A helical minibinder against a Tessaracoccus heptad repeat protein

The chemical problem at this site was how to cover a long, largely helical surface on which aliphatic and aromatic side chains are interspersed with threonines and charged residues. Covering nonpolar groups is generally favorable, but any polar group buried along with them needs a partner to replace the water it loses. The target was an X-X-X-Leu-X-X-Gly heptad repeat-containing protein from Tessaracoccus, possibly just one domain of it, and the binder was a 79-residue miniprotein. All structures and outcomes here were predicted by computer, and none was measured at the bench.

Target sequence: MQFKKTTALTIAAFVGLATLSACGGGEQSTADACTVAQSTVASAESEITEAMSGVTSGEYAKVSEGFKTLSSSLSEAAGKVSNAEVKAALTDFQSGVEGFAGLFDGVEDGDMTALASKVTDLEQITTQISESATKLGELCPVS

Starting binder: MEEIFERYFERIRREPDRSEEELEELRREFRREVVREARRRGALENLEIHLRYADFLFNAAVLAVAAEVVLEILRRRSQ

Modelled complex:
Amino acid sequence: MQFKKTTALTIAAFVGLATLSACGGGEQSTADACTVAQSTVASAESEITEAMSGVTSGEYAKVSEGFKTLSSSLSEAAGKVSNAEVKAALTDFQSGVEGFAGLFDGVEDGDMTALASKVTDLEQITTQISESATKLGELCPVS
Amino acid sequence: MEEIFERYFERIRREPDRSEEELEELRREFRREVVREARRRGALENLEIHLRYADFLFNAAVLAVAAEVVLEILRRRSQ
Repeated sequence: MQFKKTTALTIAAFVGLATLSACGGGEQSTADACTVAQSTVASAESEITEAMSGVTSGEYAKVSEGFKTLSSSLSEAAGKVSNAEVKAALTDFQSGVEGFAGLFDGVEDGDMTALASKVTDLEQITTQISESATKLGELCPVS
Repeated sequence: MEEIFERYFERIRREPDRSEEELEELRREFRREVVREARRRGALENLEIHLRYADFLFNAAVLAVAAEVVLEILRRRSQ
């Protein structure tokens, strides 16, 4: 019996062409925080696709390593952000990514039974990531 | 299995803002394909494990897409 809720991605991607210079008086604005985070994580995108190829190939160390690298980049980004709301959302997102990577620690390559046993943990992690992603989309609108 | 997973990963990636209902329907499709593949390989004695594995893979795909979306949001800084 599994009426397990997979949280749907609710992030609306908005594309805007407007240019805006945001300058927070003494405190980092959400727009500035989003920009600082972007510059830190720019190199991490290709690692998601590459790491995910290991999920079905049974190369679980590859998955863990790729997502731990992403987690490190997110941690660095969160450390550079002083805006409390953006920092909290980034930290929650980073924590979920680290948790995902950790699910593959110690799992023998090809052992799908071990992964099957972690489905409930992954549901919780996926919910955390989806919720923090939604929050980041609200704080860092693309337009 | 790789082929099945990659098809569904791409489908989720192409429309990351699916409603919960739409995503659940996609999960049910994916489960059916995983079970069909297991049946074709003669591995049905482990059906419960295959269903849990399918759920794991689907959630991992959802998670990976969420991560991709976050990185895209950050790349297209607010202006």

In the starting model, the binder's third helix made most of the contacts, running from target Met112 at one end to target Val142 at the other. The first helix added contacts with target Met52 and Thr56. Each candidate was made from the baseline, the best design up to that point, and compared with it. Replacements always refer to the binder.

The first candidate was Leu74Glu, late in the third helix, where the leucine rested against target Ala37 and Gln38. The modelled interface deteriorated sharply, and no reliable binding pose emerged. With no new contacts to inspect, the likely explanation was the cost of taking a carboxylate out of water and into a mostly nonpolar recess.

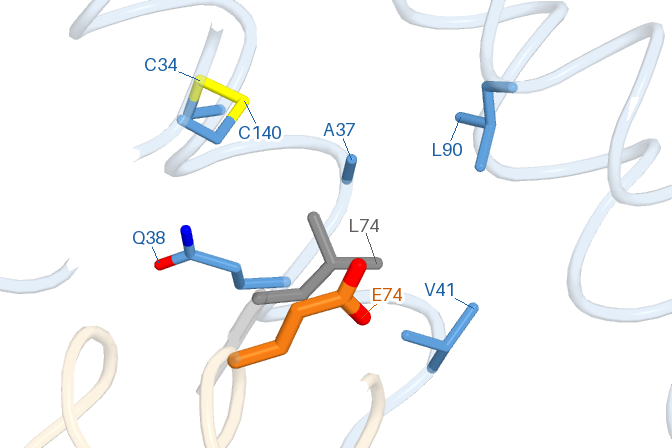
Leu74Glu near target Ala37, Gln38, Val41 and Leu90, with the old side chain in gray, the new one in orange and target residues in blue. Dashes in these pictures mark polar contacts in a single prediction; the description keeps to bonds found in a majority of the models.

Glu2Gln/Arg76Lys altered both ends of the binder. Glu2 lay against target Thr56, and Arg76 against target Val142. The modelled interface was essentially unchanged, and the baseline stayed. Gln2 only grazed Thr56, while Lys76 kept the valine contact, suggesting that these peripheral positions tolerated conservative changes.

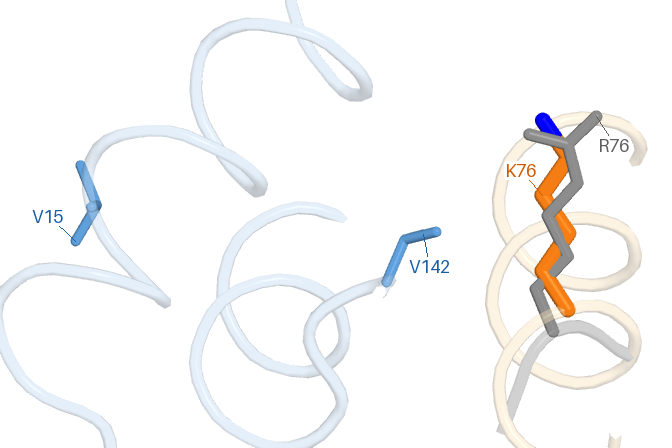
Arg76Lys with target Val15 and Val142.

Arg27Leu/Leu63Lys paired a second-helix residue that had no lasting target contact with a third-helix leucine that touched target Phe100 and Ile129. The result was a large deterioration in the modelled interface. Lys63 hydrogen-bonded to target Thr126 and still met Ile129 but left Phe100, while Leu27 stayed clear of the target. Elsewhere, binder Tyr53 gained contacts with target Tyr60 and Leu115, and binder Phe5 lost target Met52. A charge in a hydrophobic patch was the likelier culprit, though the two replacements were not separated.

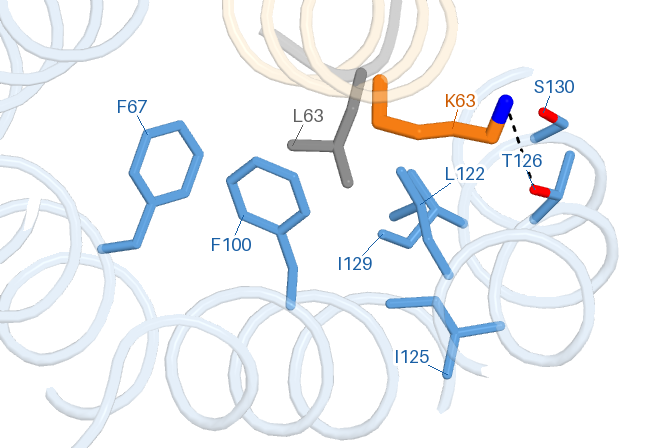
Leu63Lys among target Phe67, Phe100, Thr126 and Ile129.

In Arg31Phe/Leu74Ala, the arginine had no consistent partner on the target, and the leucine was the one beside target Ala37 and Gln38. The modelled interface deteriorated. Phe31 found no partner either. Ala74 kept Gln38, with a backbone hydrogen bond, but lost Ala37, and neighboring Ile73 slipped off target Gly137. Gains farther away, at binder Tyr53 and Asp55, did not compensate. A methyl group probably left the recess underfilled, although Phe31 may have contributed.

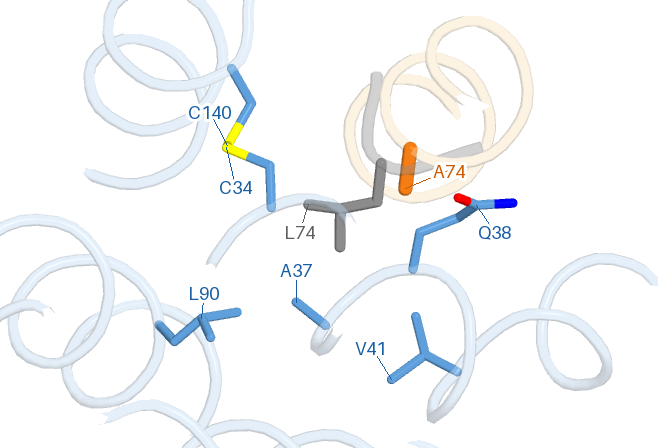
Leu74Ala near target Ala37, Gln38, Val41 and Leu90.

Phe56Tyr/Val65Ile came next. Binder Phe56 was surrounded by target Leu103, Phe104, Leu115, Lys118, Val119 and Leu122, whereas Val65 made no sustained contact. Here the modelled interface deteriorated severely, leaving no dependable pose. Such a close, greasy pocket plausibly offered neither room nor a partner for a hydroxyl, but an effect of the larger Ile65 could not be excluded.

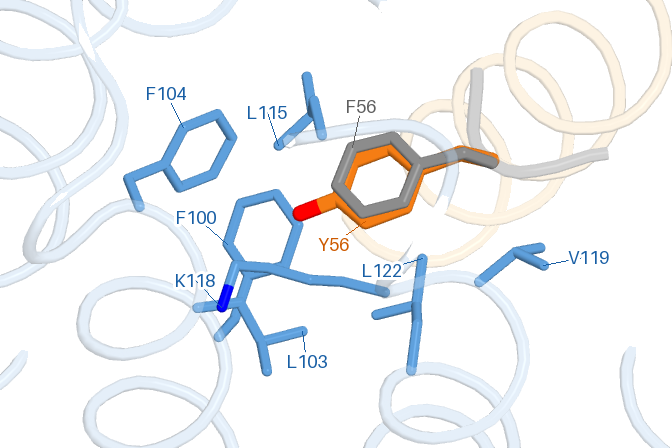
Phe56Tyr among target Phe100, Leu103, Phe104, Leu115, Val119 and Leu122.

Glu20Lys/Leu74Gln reversed a second-helix charge that had no regular target contact and put an amide in place of the leucine at target Ala37 and Gln38. Again the modelled interface deteriorated greatly, and the binder could not be placed with confidence. Lys20 complicated the reading, but the resemblance to Leu74Glu suggested that even uncharged polar groups suited this recess poorly.

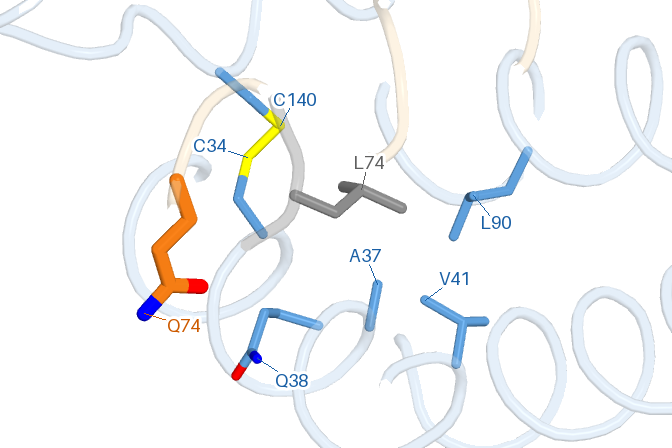
Leu74Gln overlaid on the baseline pose, near target Ala37, Gln38, Val41 and Leu90.

Tyr53Phe removed the hydroxyl from a third-helix ring that leaned on target Met112. The modelled interface held about level, so the tyrosine stayed. Phe53 touched Met112 and Leu115, and binder Leu57 picked up target Val55. The ring apparently did the useful work, with little need for the hydroxyl.

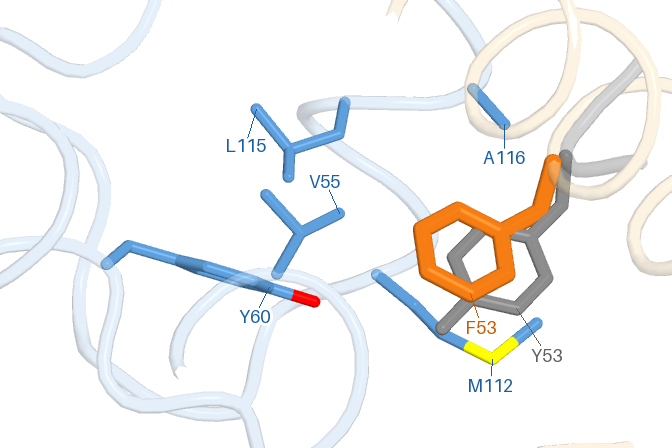
Tyr53Phe with target Val55, Tyr60, Met112 and Leu115.

Ser78Val changed the binder's penultimate residue, which had no persistent contact with the target. It made no appreciable difference to the modelled interface and was not kept. The valine also failed to engage the target, so its extra nonpolar surface presumably had nothing to cover.

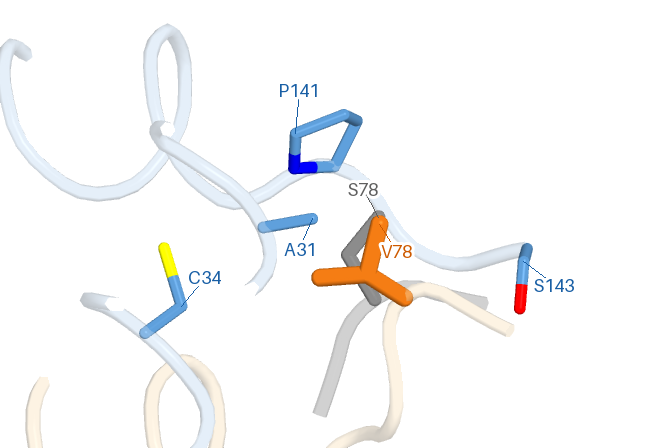
Ser78Val near target Ala31, Cys34, Pro141 and Ser143.

Asn59Tyr enlarged a third-helix residue that touched only target Leu122. The modelled interface improved, and this candidate became the baseline. Tyr59 spread across target Val119, Leu122 and Glu123, with a backbone hydrogen bond to Thr126. Binder Tyr53 also gained hydrogen bonds to target Tyr60 and the backbone of Val55. A broad ring with a polar tip probably suited this border between hydrophobic and charged surface.

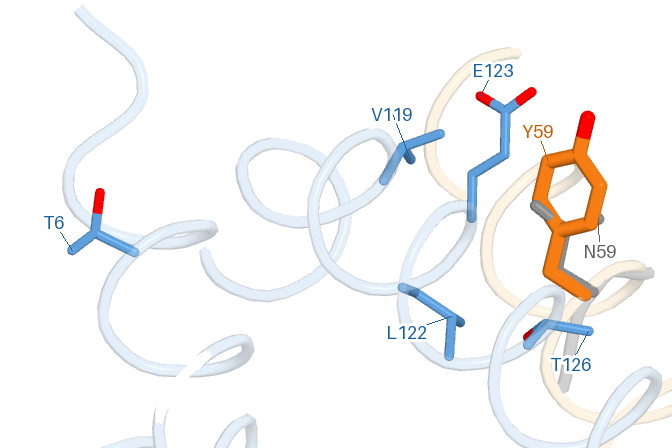
Asn59Tyr with target Val119, Leu122, Glu123 and Thr126.

Arg77Gln acted near the binder's C terminus, where the arginine now lay against target Cys140. This improved the modelled interface, and the glutamine was carried forward. Gln77 touched both Cys34 and Cys140 of the target and hydrogen-bonded to the Cys140 backbone. The shorter, neutral side chain seemed better placed to pair with the exposed main chain of that loop.

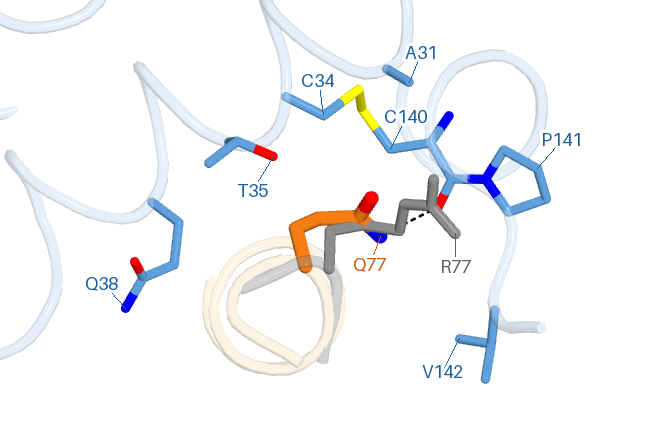
Arg77Gln with target Cys34, Thr35, Cys140 and Val142.

Ile49Leu swapped isomers early in the third helix, where the isoleucine met target Thr113. The modelled interface was much the same, and the baseline stood. Leu49 reached target Met112 as well as Thr113, but the added contact at this edge appeared to count for little.

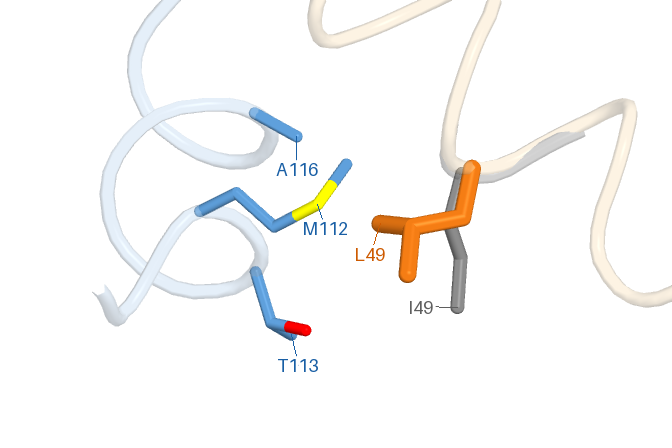
Ile49Leu with target Met112, Thr113 and Ala116.

Tyr59Leu substituted an aliphatic side chain for the ring lying over target Val119, Leu122 and Glu123. The modelled interface deteriorated markedly. Leu59 kept Leu122 and Glu123 but lost Val119 and the backbone hydrogen bond to Thr126. Since tyrosine had outdone both asparagine and leucine, the position probably needed its reach, flat shape or hydroxyl more than hydrophobicity alone.

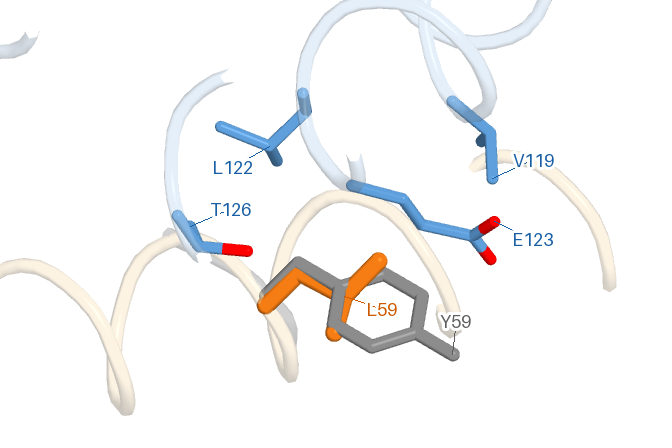
Tyr59Leu with target Val119, Leu122, Glu123 and Thr126.

Leu63Val/Leu74Phe shrank one hydrophobic residue and enlarged another. In the baseline, Leu63 touched target Phe67, Phe100, Thr126 and Ile129, and Leu74 touched Ala37 and Gln38. With both changes the modelled interface improved, and the pair entered the baseline. Val63 gave up only Phe67, while Phe74 kept the leucine's partners and extended to target Val41, Leu90 and Leu136. Binder Ala67 gained target Ile48, although contacts from binder Tyr53, Asp55 and Leu57 lapsed. Fuller occupation of the recess would agree with the alanine, glutamate and glutamine results, but the credit could not be divided between the two replacements.

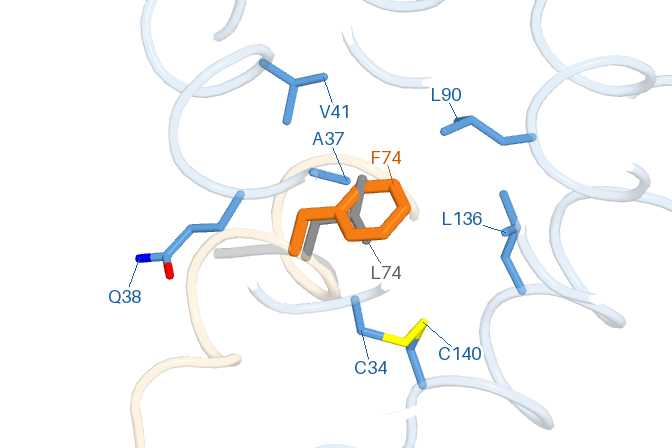
Leu74Phe among target Ala37, Gln38, Val41, Leu90 and Leu136.

Tyr53Phe/Ala66Asn removed one polar group and added another. Tyr53 now hydrogen-bonded to target Tyr60 and rested on Met112 and Leu115, while Ala66 only brushed target Phe93, Ile129 and Ala133. The modelled interface improved, and both replacements were retained. Phe53 lost the hydrogen bond but kept its nonpolar partners, and binder Leu57 regained target Val55. Asn66 settled against target Ile129, Ser130 and Ala133 and hydrogen-bonded to Ser130. Because Tyr53Phe alone had been neutral, an amide bridging the gap to Ser130 was the likelier source of the gain, though that earlier comparison used a different baseline.

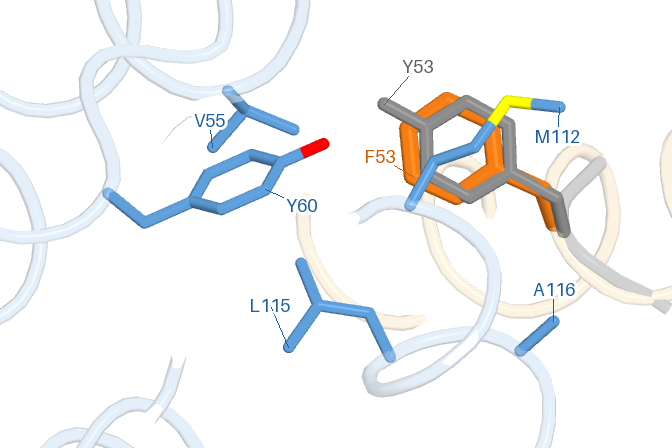
Tyr53Phe with target Val55, Tyr60, Met112 and Leu115.

Arg13His changed a first-helix residue with no stable target contact. The modelled interface deteriorated, so the arginine remained. His13 made no stable contact either, and the contacts did not explain the result.

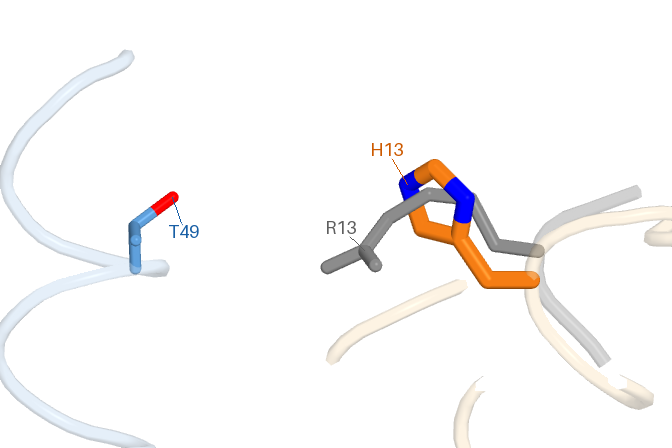
Arg13His with target Thr49.

Glu2Ala trimmed the first-helix glutamate next to target Thr56. The modelled interface neither improved nor deteriorated noticeably, and the baseline was kept. Ala2 still touched Thr56, and binder Phe5 gained target Val55. As with glutamine earlier, the carboxylate seemed dispensable.

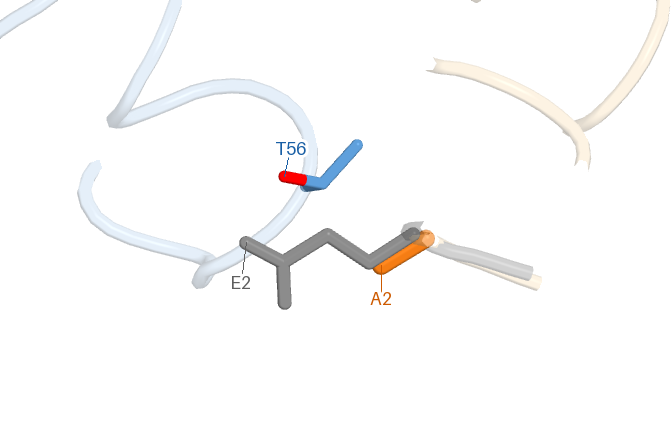
Glu2Ala with target Thr56.

Glu68Lys reversed the charge of a third-helix residue lying against target Ile48. A deterioration in the modelled interface followed. Lys68 kept Ile48 and added a hydrogen bond to target Thr49, so the contacts gave no clear reason. One possibility was that it disturbed the charge balance near binder Arg75, which formed a salt bridge with target Glu45.

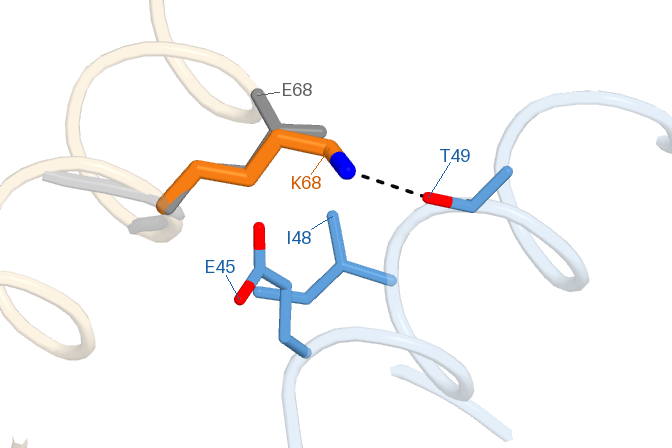
Glu68Lys with target Glu45, Ile48 and Thr49.

Ile49Leu was then tried on the updated baseline, in which the isoleucine still touched target Thr113. Once more the modelled interface showed no real change, and the isoleucine stayed. Leucine again added target Met112, reinforcing the impression that either isomer would serve.

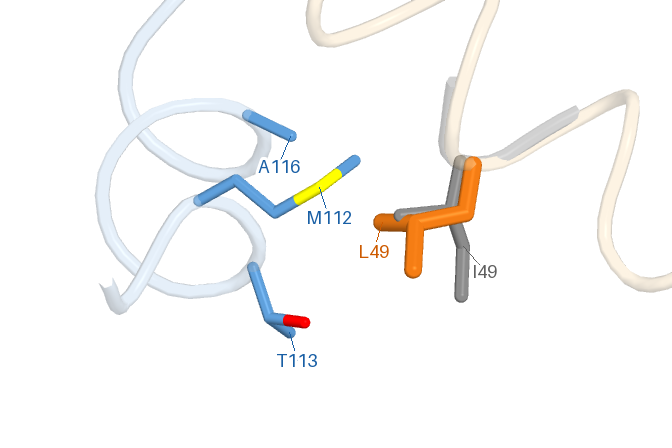
Ile49Leu beside target Met112, Thr113 and Ala116.

The best design overall carried Tyr53Phe/Asn59Tyr/Leu63Val/Ala66Asn/Leu74Phe/Arg77Gln. Its modelled interface was greatly improved over the starting one and was predicted with confidence.

Final binder: MEEIFERYFERIRREPDRSEEELEELRREFRREVVREARRRGALENLEIHLRFADFLFYAAVVAVNAEVVLEIFRRQSQ

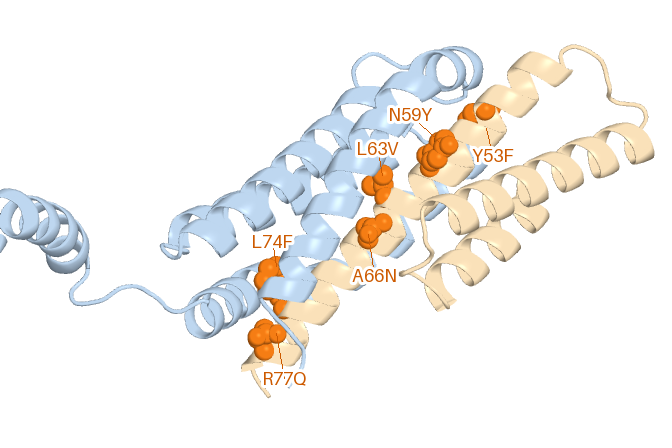
The final complex, with the target in pale blue, the binder in pale orange and side chains that differ from the start as orange spheres.

For this target, the predictions favored a long helix with a nonpolar contact face. Binder Phe56 occupied the pocket around target Leu103, Phe104 and Leu115, an aliphatic residue at 63 met Phe100 and Ile129, and Phe74 filled the recess by Val41, Leu90 and Leu136. Binder Val70 and Leu71 also made broad hydrophobic contacts, though they were never varied. Around this core, the models preferred tyrosine at binder position 59, over target Leu122 and Glu123, and glutamine at 77, by the Cys140 backbone. Asparagine at 66, facing target Ser130, probably helped too. Either aromatic ring served at 53, and positions 2, 49, 76 and 78 tolerated the changes tried.

The predictions argued against glutamate at binder position 74, leucine at 59, lysine at 68 and histidine at 13. From paired replacements, and so less firmly, they also disfavored glutamine or alanine at 74, lysine at 63 and tyrosine at 56. An added hydrogen bond did not by itself improve the modelled interface, and polar groups fared best where they left the hydrophobic packing intact.